Interviewer: The target is a pyridoxamine 5'-phosphate oxidase family protein from Actinomycetes.

Target sequence: MSDQQGTAEVLSVSAAWALLREEAVGRVCVVVDGQPEIFPVNFLVDHGSIVFRTAEGTKLNASIGRPVAFEVVSYDLSNGEAWSVVLKGMAREVVRMHELIDTLQLPLFPWHAAPKPQVVRIEPTVISGRRFHAVAHDGSAVPAPRRSAHE

Starting minibinder: SEKFEKFMKRFAELQAKAKSKIKNGELNLEEALREFFAELKEAGEGVEVDQEEKKKFLKSLSAFIKEAKRIAQ

Folding the sequences together gives this model.
Amino acid sequence: MSDQQGTAEVLSVSAAWALLREEAVGRVCVVVDGQPEIFPVNFLVDHGSIVFRTAEGTKLNASIGRPVAFEVVSYDLSNGEAWSVVLKGMAREVVRMHELIDTLQLPLFPWHAAPKPQVVRIEPTVISGRRFHAVAHDGSAVPAPRRSAHE
Amino acid sequence: SEKFEKFMKRFAELQAKAKSKIKNGELNLEEALREFFAELKEAGEGVEVDQEEKKKFLKSLSAFIKEAKRIAQ
Repeated sequence: MSDQQGTAEVLSVSAAWALLREEAVGRVCVVVDGQPEIFPVNFLVDHGSIVFRTAEGTKLNASIGRPVAFEVVSYDLSNGEAWSVVLKGMAREVVRMHELIDTLQLPLFPWHAAPKPQVVRIEPTVISGRRFHAVAHDGSAVPAPRRSAHE
Repeated sequence: SEKFEKFMKRFAELQAKAKSKIKNGELNLEEALREFFAELKEAGEGVEVDQEEKKKFLKSLSAFIKEAKRIAQ
């Protein structure tokens, strides 16, 4: 019996990081003008931090120098297993050249999209993760209803 | 900064080296870029950049990658 009674298993820190290393897309949450904003980012895990790129002049660019949250979720519809990892920390801009070069390695980032010069690192202060079994019903697979004449 | 300008000179040298190796068939694109990035990282040790320097570097890098791909094809 690998599952506990109840709905969720708390992940160890090392398991949470291992899950993050398997993923390429996460979500950054930052407060901009009093409003929480959430942005999808392509990211990588590097030395216990989260690294991603952003363009100048975006709301995501406003995360530099500020507290942020970062989340990755995954759902495996074939077996109903789901997990989430939430990380909180401070976002900083990457300014060291050798660090910048490491983060721009070809397989992970589309460097030919040079208009995104901002490389941001989230230095974590808290990481937590949960694994749970999703309910058998599958609302996520149902297409959004077509818009009607009355919206 | 003086360190950044020295880095950019080395960067230009490494670009020329990589393009030459691709053009003469010594390395394929993947091999040349792997060597290039390894050497570039070494050249960047101890260098910090501001926003304008980062833009200059990334713009030049993007241009080099496009040219290296063209030469390899």

Designer: Every structure and every effect on binding here is predicted by computer, not measured.

Interviewer: The first candidate changes Q to Y at position 51, in the binder's third helix. How does it fare?

Designer: It ranks better than the start and becomes the running best. Q51 hydrogen-bonds to the target's E93, whereas Y51 lies against E56, P117 and Q118. The binder's K55 loses its salt bridge to E56, but the broad ring probably covers enough surface to compensate.

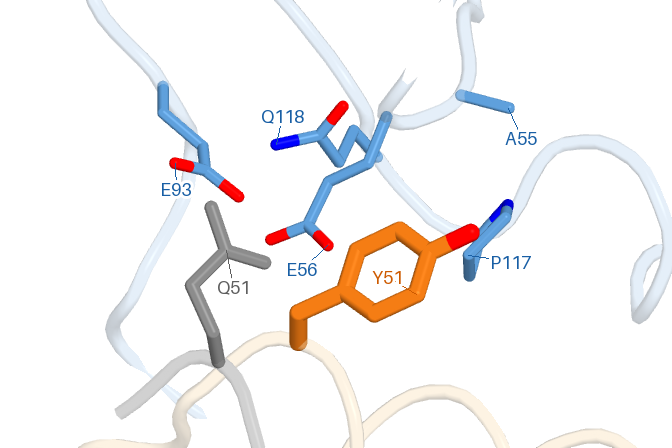
Q to Y at position 51 near the target's E56, E93, P117 and Q118, with the old side chain gray, the new one orange and target residues blue. Dashes in these pictures mark polar contacts in a single prediction; only those that persist from model to model count as bonds in the text.

Interviewer: What about V to Y at position 49, in the loop before that helix?

Designer: That scores below the running best, so it is dropped. Tyrosine keeps valine's backbone hydrogen bond to the target's V95 and its contact with M97, and also reaches V94, R96 and L100. However, the binder's Y51, K54 and L58 lose contacts with Q118, V94 and A113 respectively, which may outweigh the gain.

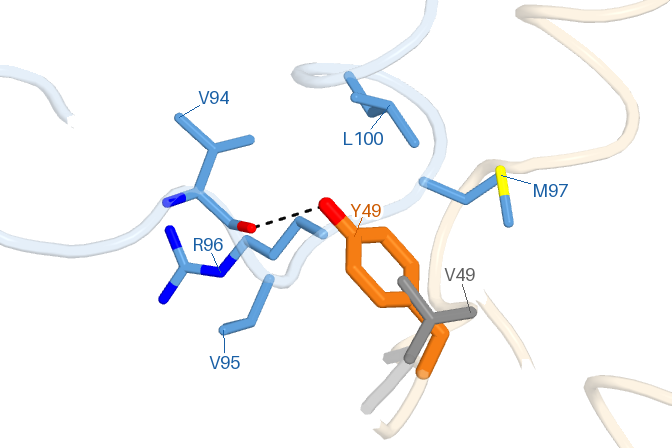
V to Y at position 49, beside the target's V94 through M97 and L100.

Interviewer: And E to D at position 48, V to F at 49 and S to E at 62 together?

Designer: The candidate ranks far worse. D48 and E62 make closer contact with the target's R96 and W111 respectively. F49 still touches M97 but lacks the backbone bond to V95, and the binder's F4 and V47 lose their packing on M97. A disturbed loop is a plausible cause, though no single edit can be blamed.

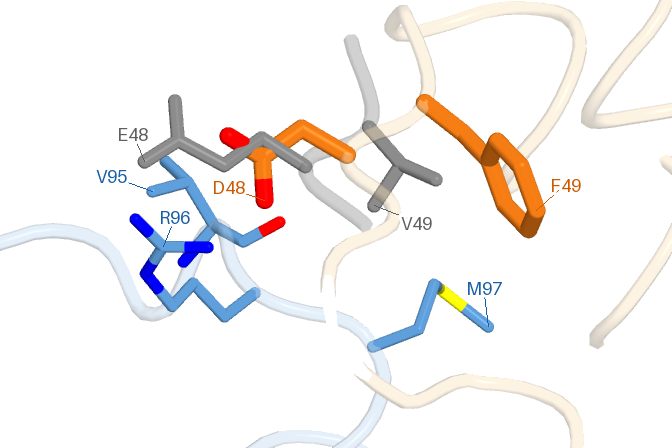
E to D at position 48 and V to F at 49, with the target's V95, R96 and M97.

Interviewer: Suppose we combine F to M at position 4, V to Q at 47 and L to K at 58.

Designer: Those score below the running best. M4, in the first helix, and Q47, in the loop, both preserve contact with the target's M97. K58 still meets L104 and P117 and bonds to the backbone of K116, but it loses A113 and brings a positive charge near the target's R53. I suspect that repulsion, although the edits are not tested separately.

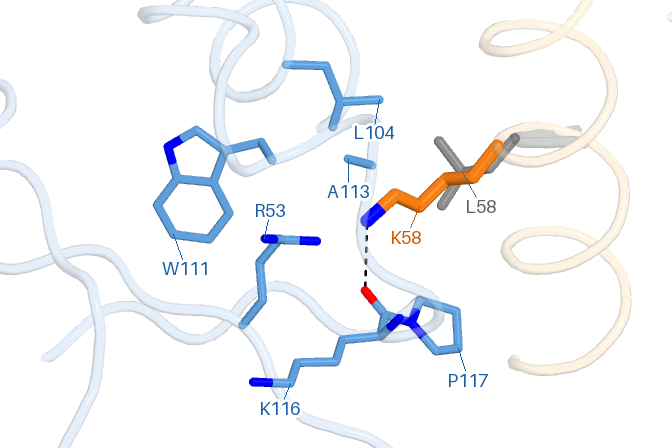
L to K at position 58, among the target's R53, L104, A113, K116 and P117.

Interviewer: What comes of V to Y at position 49 with S to D at 62 and K to F at 66?

Designer: This combination ranks better, and all three edits carry forward. Y49 rests on the target's V95, M97 and L100. D62 meets W111 and forms a salt bridge with R53, where serine only grazed the surface. F66 gives up lysine's contact with H112 and finds no lasting partner. Since Y49 alone ranked worse, its companions seem to matter, but I cannot divide the credit.

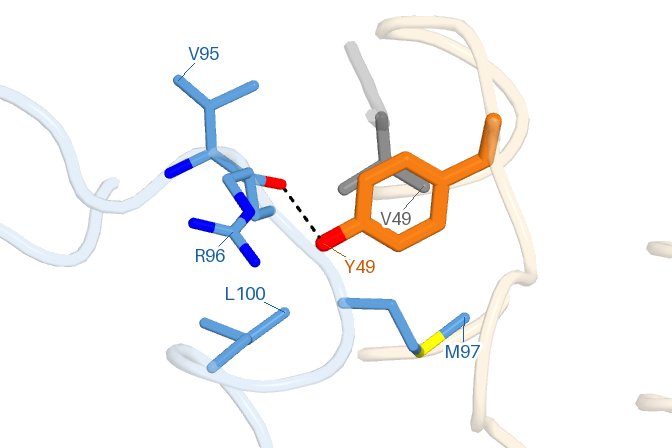
V to Y at position 49, with the target's V95, R96, M97 and L100.

Interviewer: Further along the third helix, what does I to L at position 65 do?

Designer: It ranks worse, and isoleucine stays. Both side chains lean on the target's W111, so the contacts leave the drop unexplained.

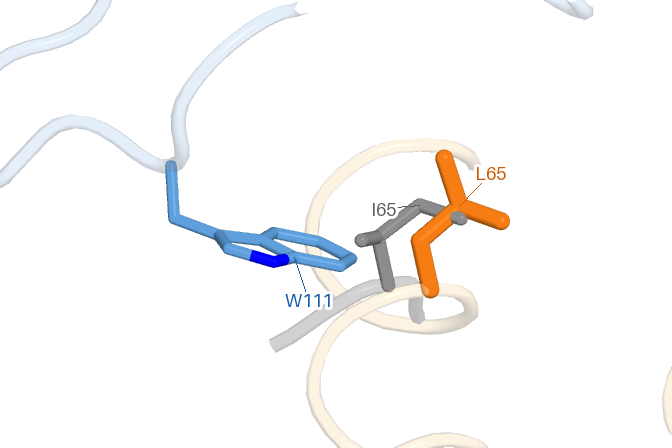
I to L at position 65, next to the target's W111.

Interviewer: How about K to L at position 54, in the same helix?

Designer: It scores above the running best and takes its place. Lysine touches the target's L100, forms a salt bridge with E93 and bonds to the backbone of V94. Leucine gives up the polar links and nestles among L100, P117 and Q118, suggesting that this spot favors a nonpolar side chain. In the binder's loop, V47 regains a backbone bond to M97, and Y49 now bonds to the backbone of V94.

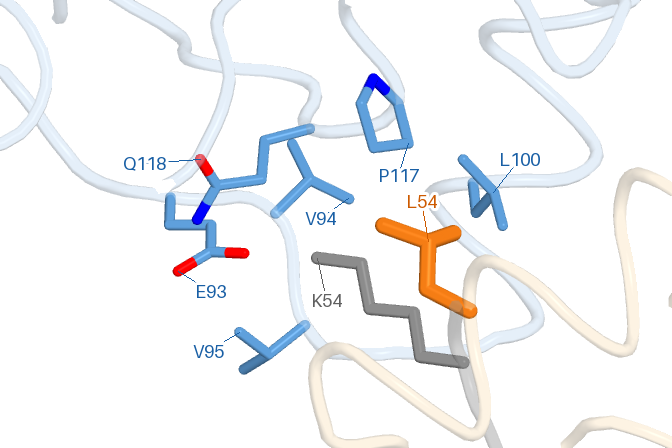
K to L at position 54, near the target's E93, V94, L100, P117 and Q118.

Interviewer: What happens with I to R at position 65?

Designer: The ranking is about the same, so the edit is not kept. Arginine exchanges packing on the target's W111 for a hydrogen bond to the backbone of L104, and the binder's L61 and D62 also lose W111. The new bond may offset those losses.

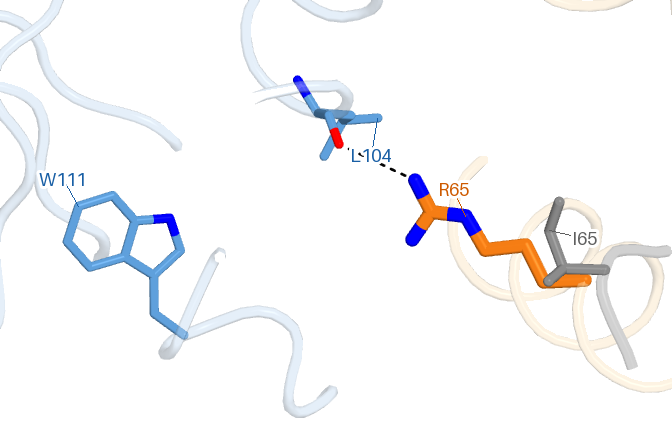
I to R at position 65, with the target's L104 and W111.

Interviewer: And Y to E at position 51?

Designer: That scores far below the running best. Y51 bonds to the backbone of the target's E56 and covers E56, P117 and Q118. Glutamate retains only the contact with E56, placing two negative charges together. Losing the ring probably hurts, and repulsion may add to it.

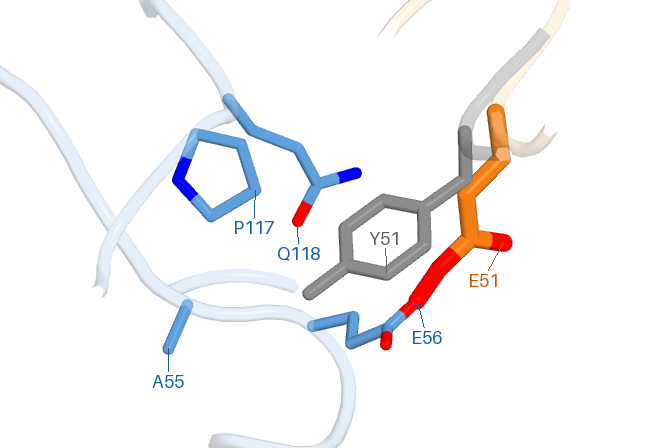
Y to E at position 51, beside the target's A55, E56, P117 and Q118.

Interviewer: Where does D to N at position 62 land?

Designer: About level with the running best, which stands. In that design D62 touches the target's W111 and H112, with no salt bridge to R53 any longer. Neutral asparagine keeps only H112, so the charge appears dispensable.

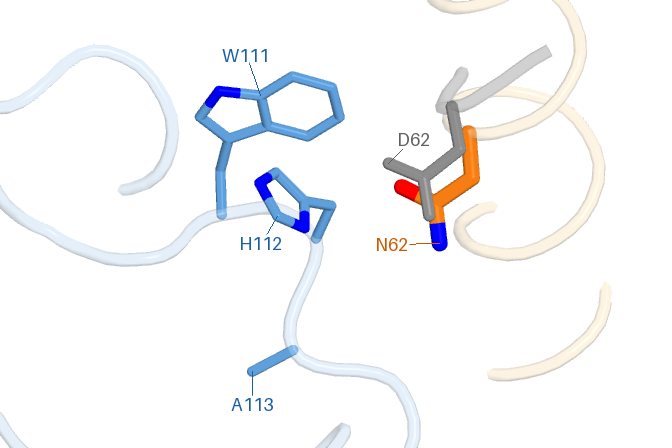
D to N at position 62, near the target's W111, H112 and A113.

Interviewer: What about L to M at position 27, in one of the binder's loops?

Designer: The ranking hardly moves, and leucine stays. Neither residue makes lasting contact with the target, which probably explains the indifference.

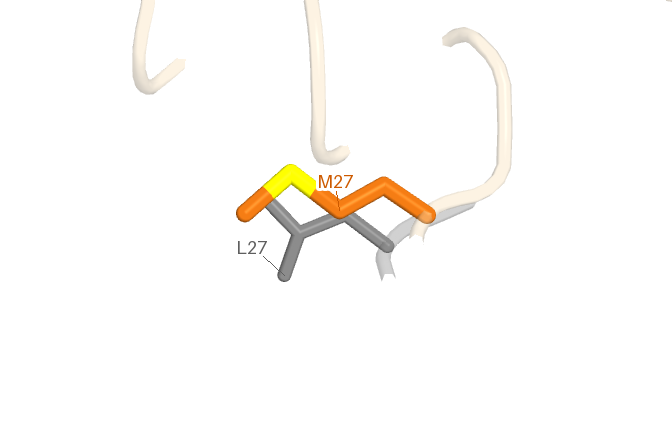
L to M at position 27, with no target residue close enough to draw.

Interviewer: Take Y to F at position 51, L to T at 54 and F to H at 57 together.

Designer: They rank far worse, and the prediction cannot place the binder reliably. The original residues cover the target's E56, M97, L100, P117 and Q118. The edits remove a hydroxyl and make two nonpolar positions more polar, which plausibly undermines that patch. Their individual effects are unknown.

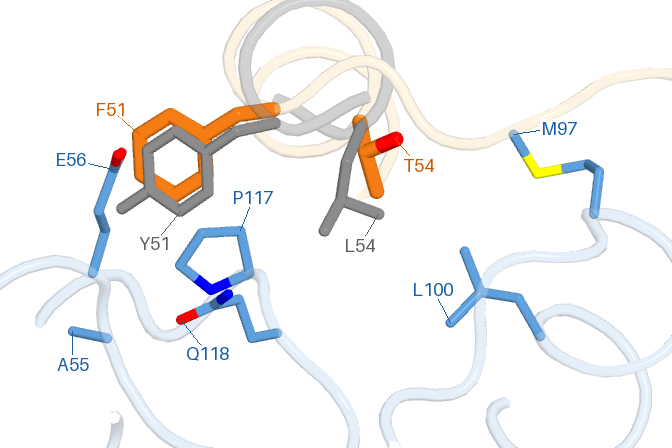
Y to F at position 51 and L to T at 54, with the target's E56, M97, L100, P117 and Q118.

Interviewer: How does D to S at position 62 compare?

Designer: It scores roughly even, so aspartate remains. Restoring the starting serine keeps contact with the target's W111 and loses H112. Together with the asparagine result, that suggests several small polar residues serve equally here.

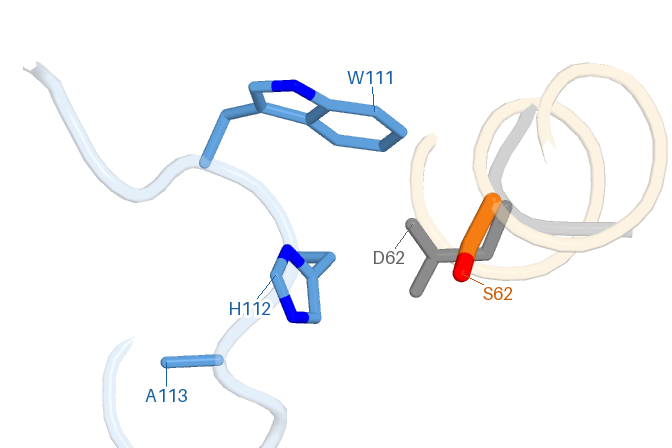
D to S at position 62, alongside the target's W111, H112 and A113.

Interviewer: And K to I at position 59, in the third helix?

Designer: It ranks about the same and is left out. Lysine only brushes the target's A113, and isoleucine has no stable partner, so this position seems peripheral. The binder's I65 also slips off W111 without an evident cost.

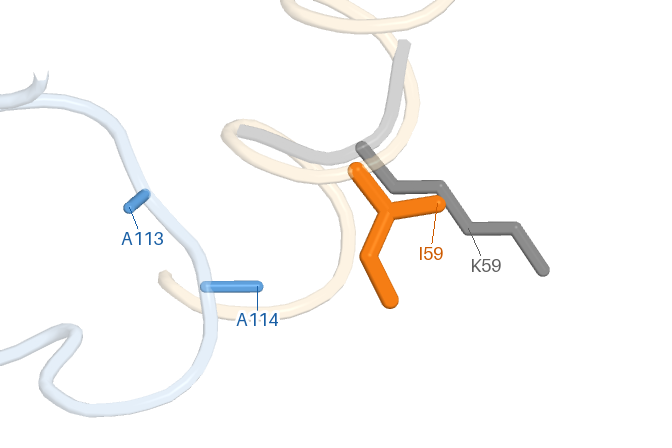
K to I at position 59, near the target's A113 and A114.

Interviewer: What follows from F to D at position 37, L to P at 58 and D to E at 62?

Designer: The candidate scores far below the running best, with no trustworthy binding arrangement. Before the edits, F37 in the second helix meets the target's Q105, L58 meets L104, A113 and P117, and D62 meets W111 and H112. Proline tends to break helices, and aspartate replaces a nonpolar ring with a charge. Either could contribute, and E62 cannot be excluded.

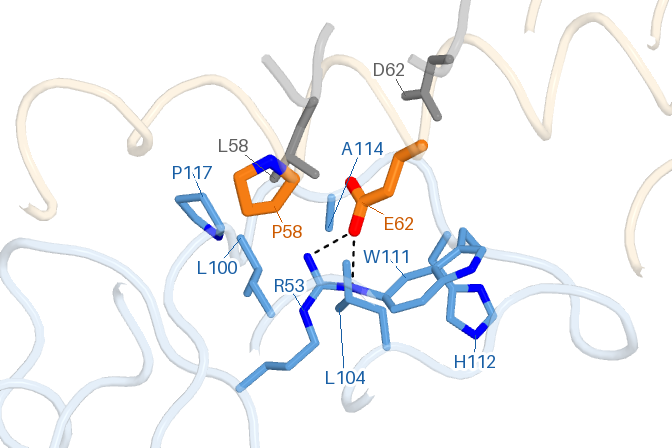
L to P at position 58 and D to E at 62, among the target's R53, L104, W111, H112 and P117.

Interviewer: What does Y to K at position 51 give?

Designer: It ranks far worse. Lysine forms a salt bridge with the target's E56, as does the binder's K55, but tyrosine's backbone bond to E56 and its packing on P117 and Q118 disappear. Both charges fare badly here, so charge pairing apparently cannot replace the ring.

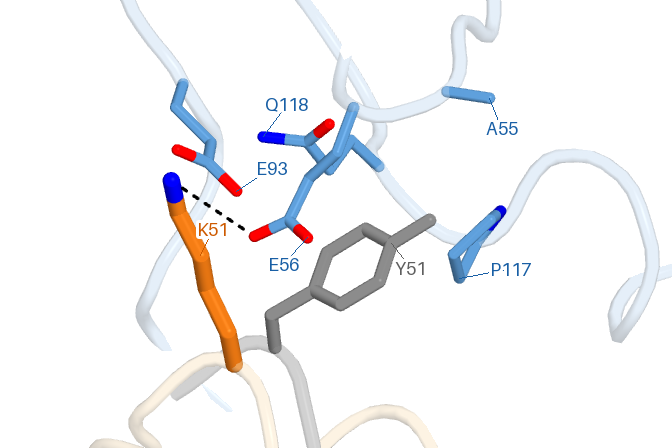
Y to K at position 51, with the target's E56, E93, P117 and Q118.

Interviewer: And Y to A at position 51?

Designer: Alanine scores below the running best, though less severely than the charged residues. It scarcely reaches the target's E56, and the binder's K55 and I65 lose P117 and W111 respectively. I infer that removing the ring carries a cost, and putting a charge there adds another.

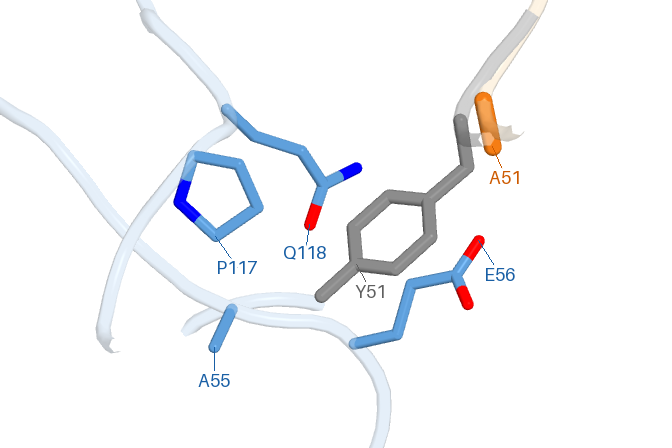
Y to A at position 51, beside the target's A55, E56, P117 and Q118.

Interviewer: Which design comes out best overall?

Designer: The one carrying V to Y at position 49, Q to Y at 51, K to L at 54, S to D at 62 and K to F at 66. It ranks far better than the start, with a confidently predicted interface.

Its sequence: SEKFEKFMKRFAELQAKAKSKIKNGELNLEEALREFFAELKEAGEGVEYDYEELKKFLKSLDAFIFEAKRIAQ

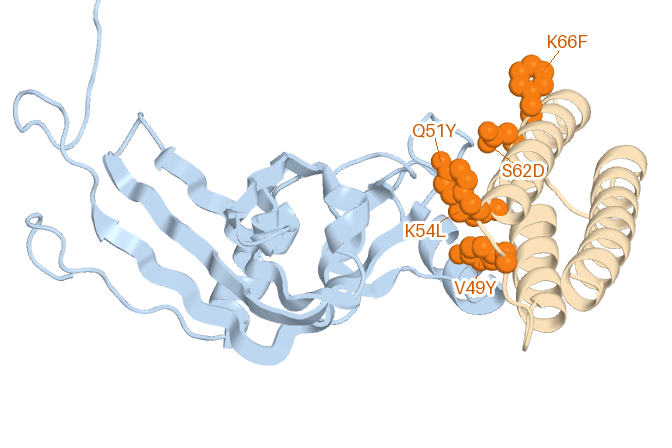
The whole final complex, with the target pale blue, the binder pale orange and side chains that differ from the start as orange spheres.

Interviewer: What does this target want from a binder?

Designer: The predictions favor broad, mostly nonpolar coverage. The clearest preferences are the binder's Y51 against the target's E56, P117 and Q118, and L54 against L100, P117 and Q118.

Around them, the binder's F4, F7, L40 and F57 cover the target's M97, L100 and I101, while L58 meets L104, A113 and P117. The loop's V47 and Y49 make backbone bonds to M97 and V95, though tyrosine at 49 is favored only alongside other edits. The binder's K41 and E48 form salt bridges with D102 and R96. These roles rest mainly on modelled contacts and grouped edits.

Binder positions 27 and 59 tolerate the replacements tried, and 62 accepts small polar residues. At 65, isoleucine and arginine both do better than leucine does against its own running best. The predictions argue against a charged or tiny side chain at 51 and, less directly, against polar replacements at 54 and 57, or lysine or proline at 58.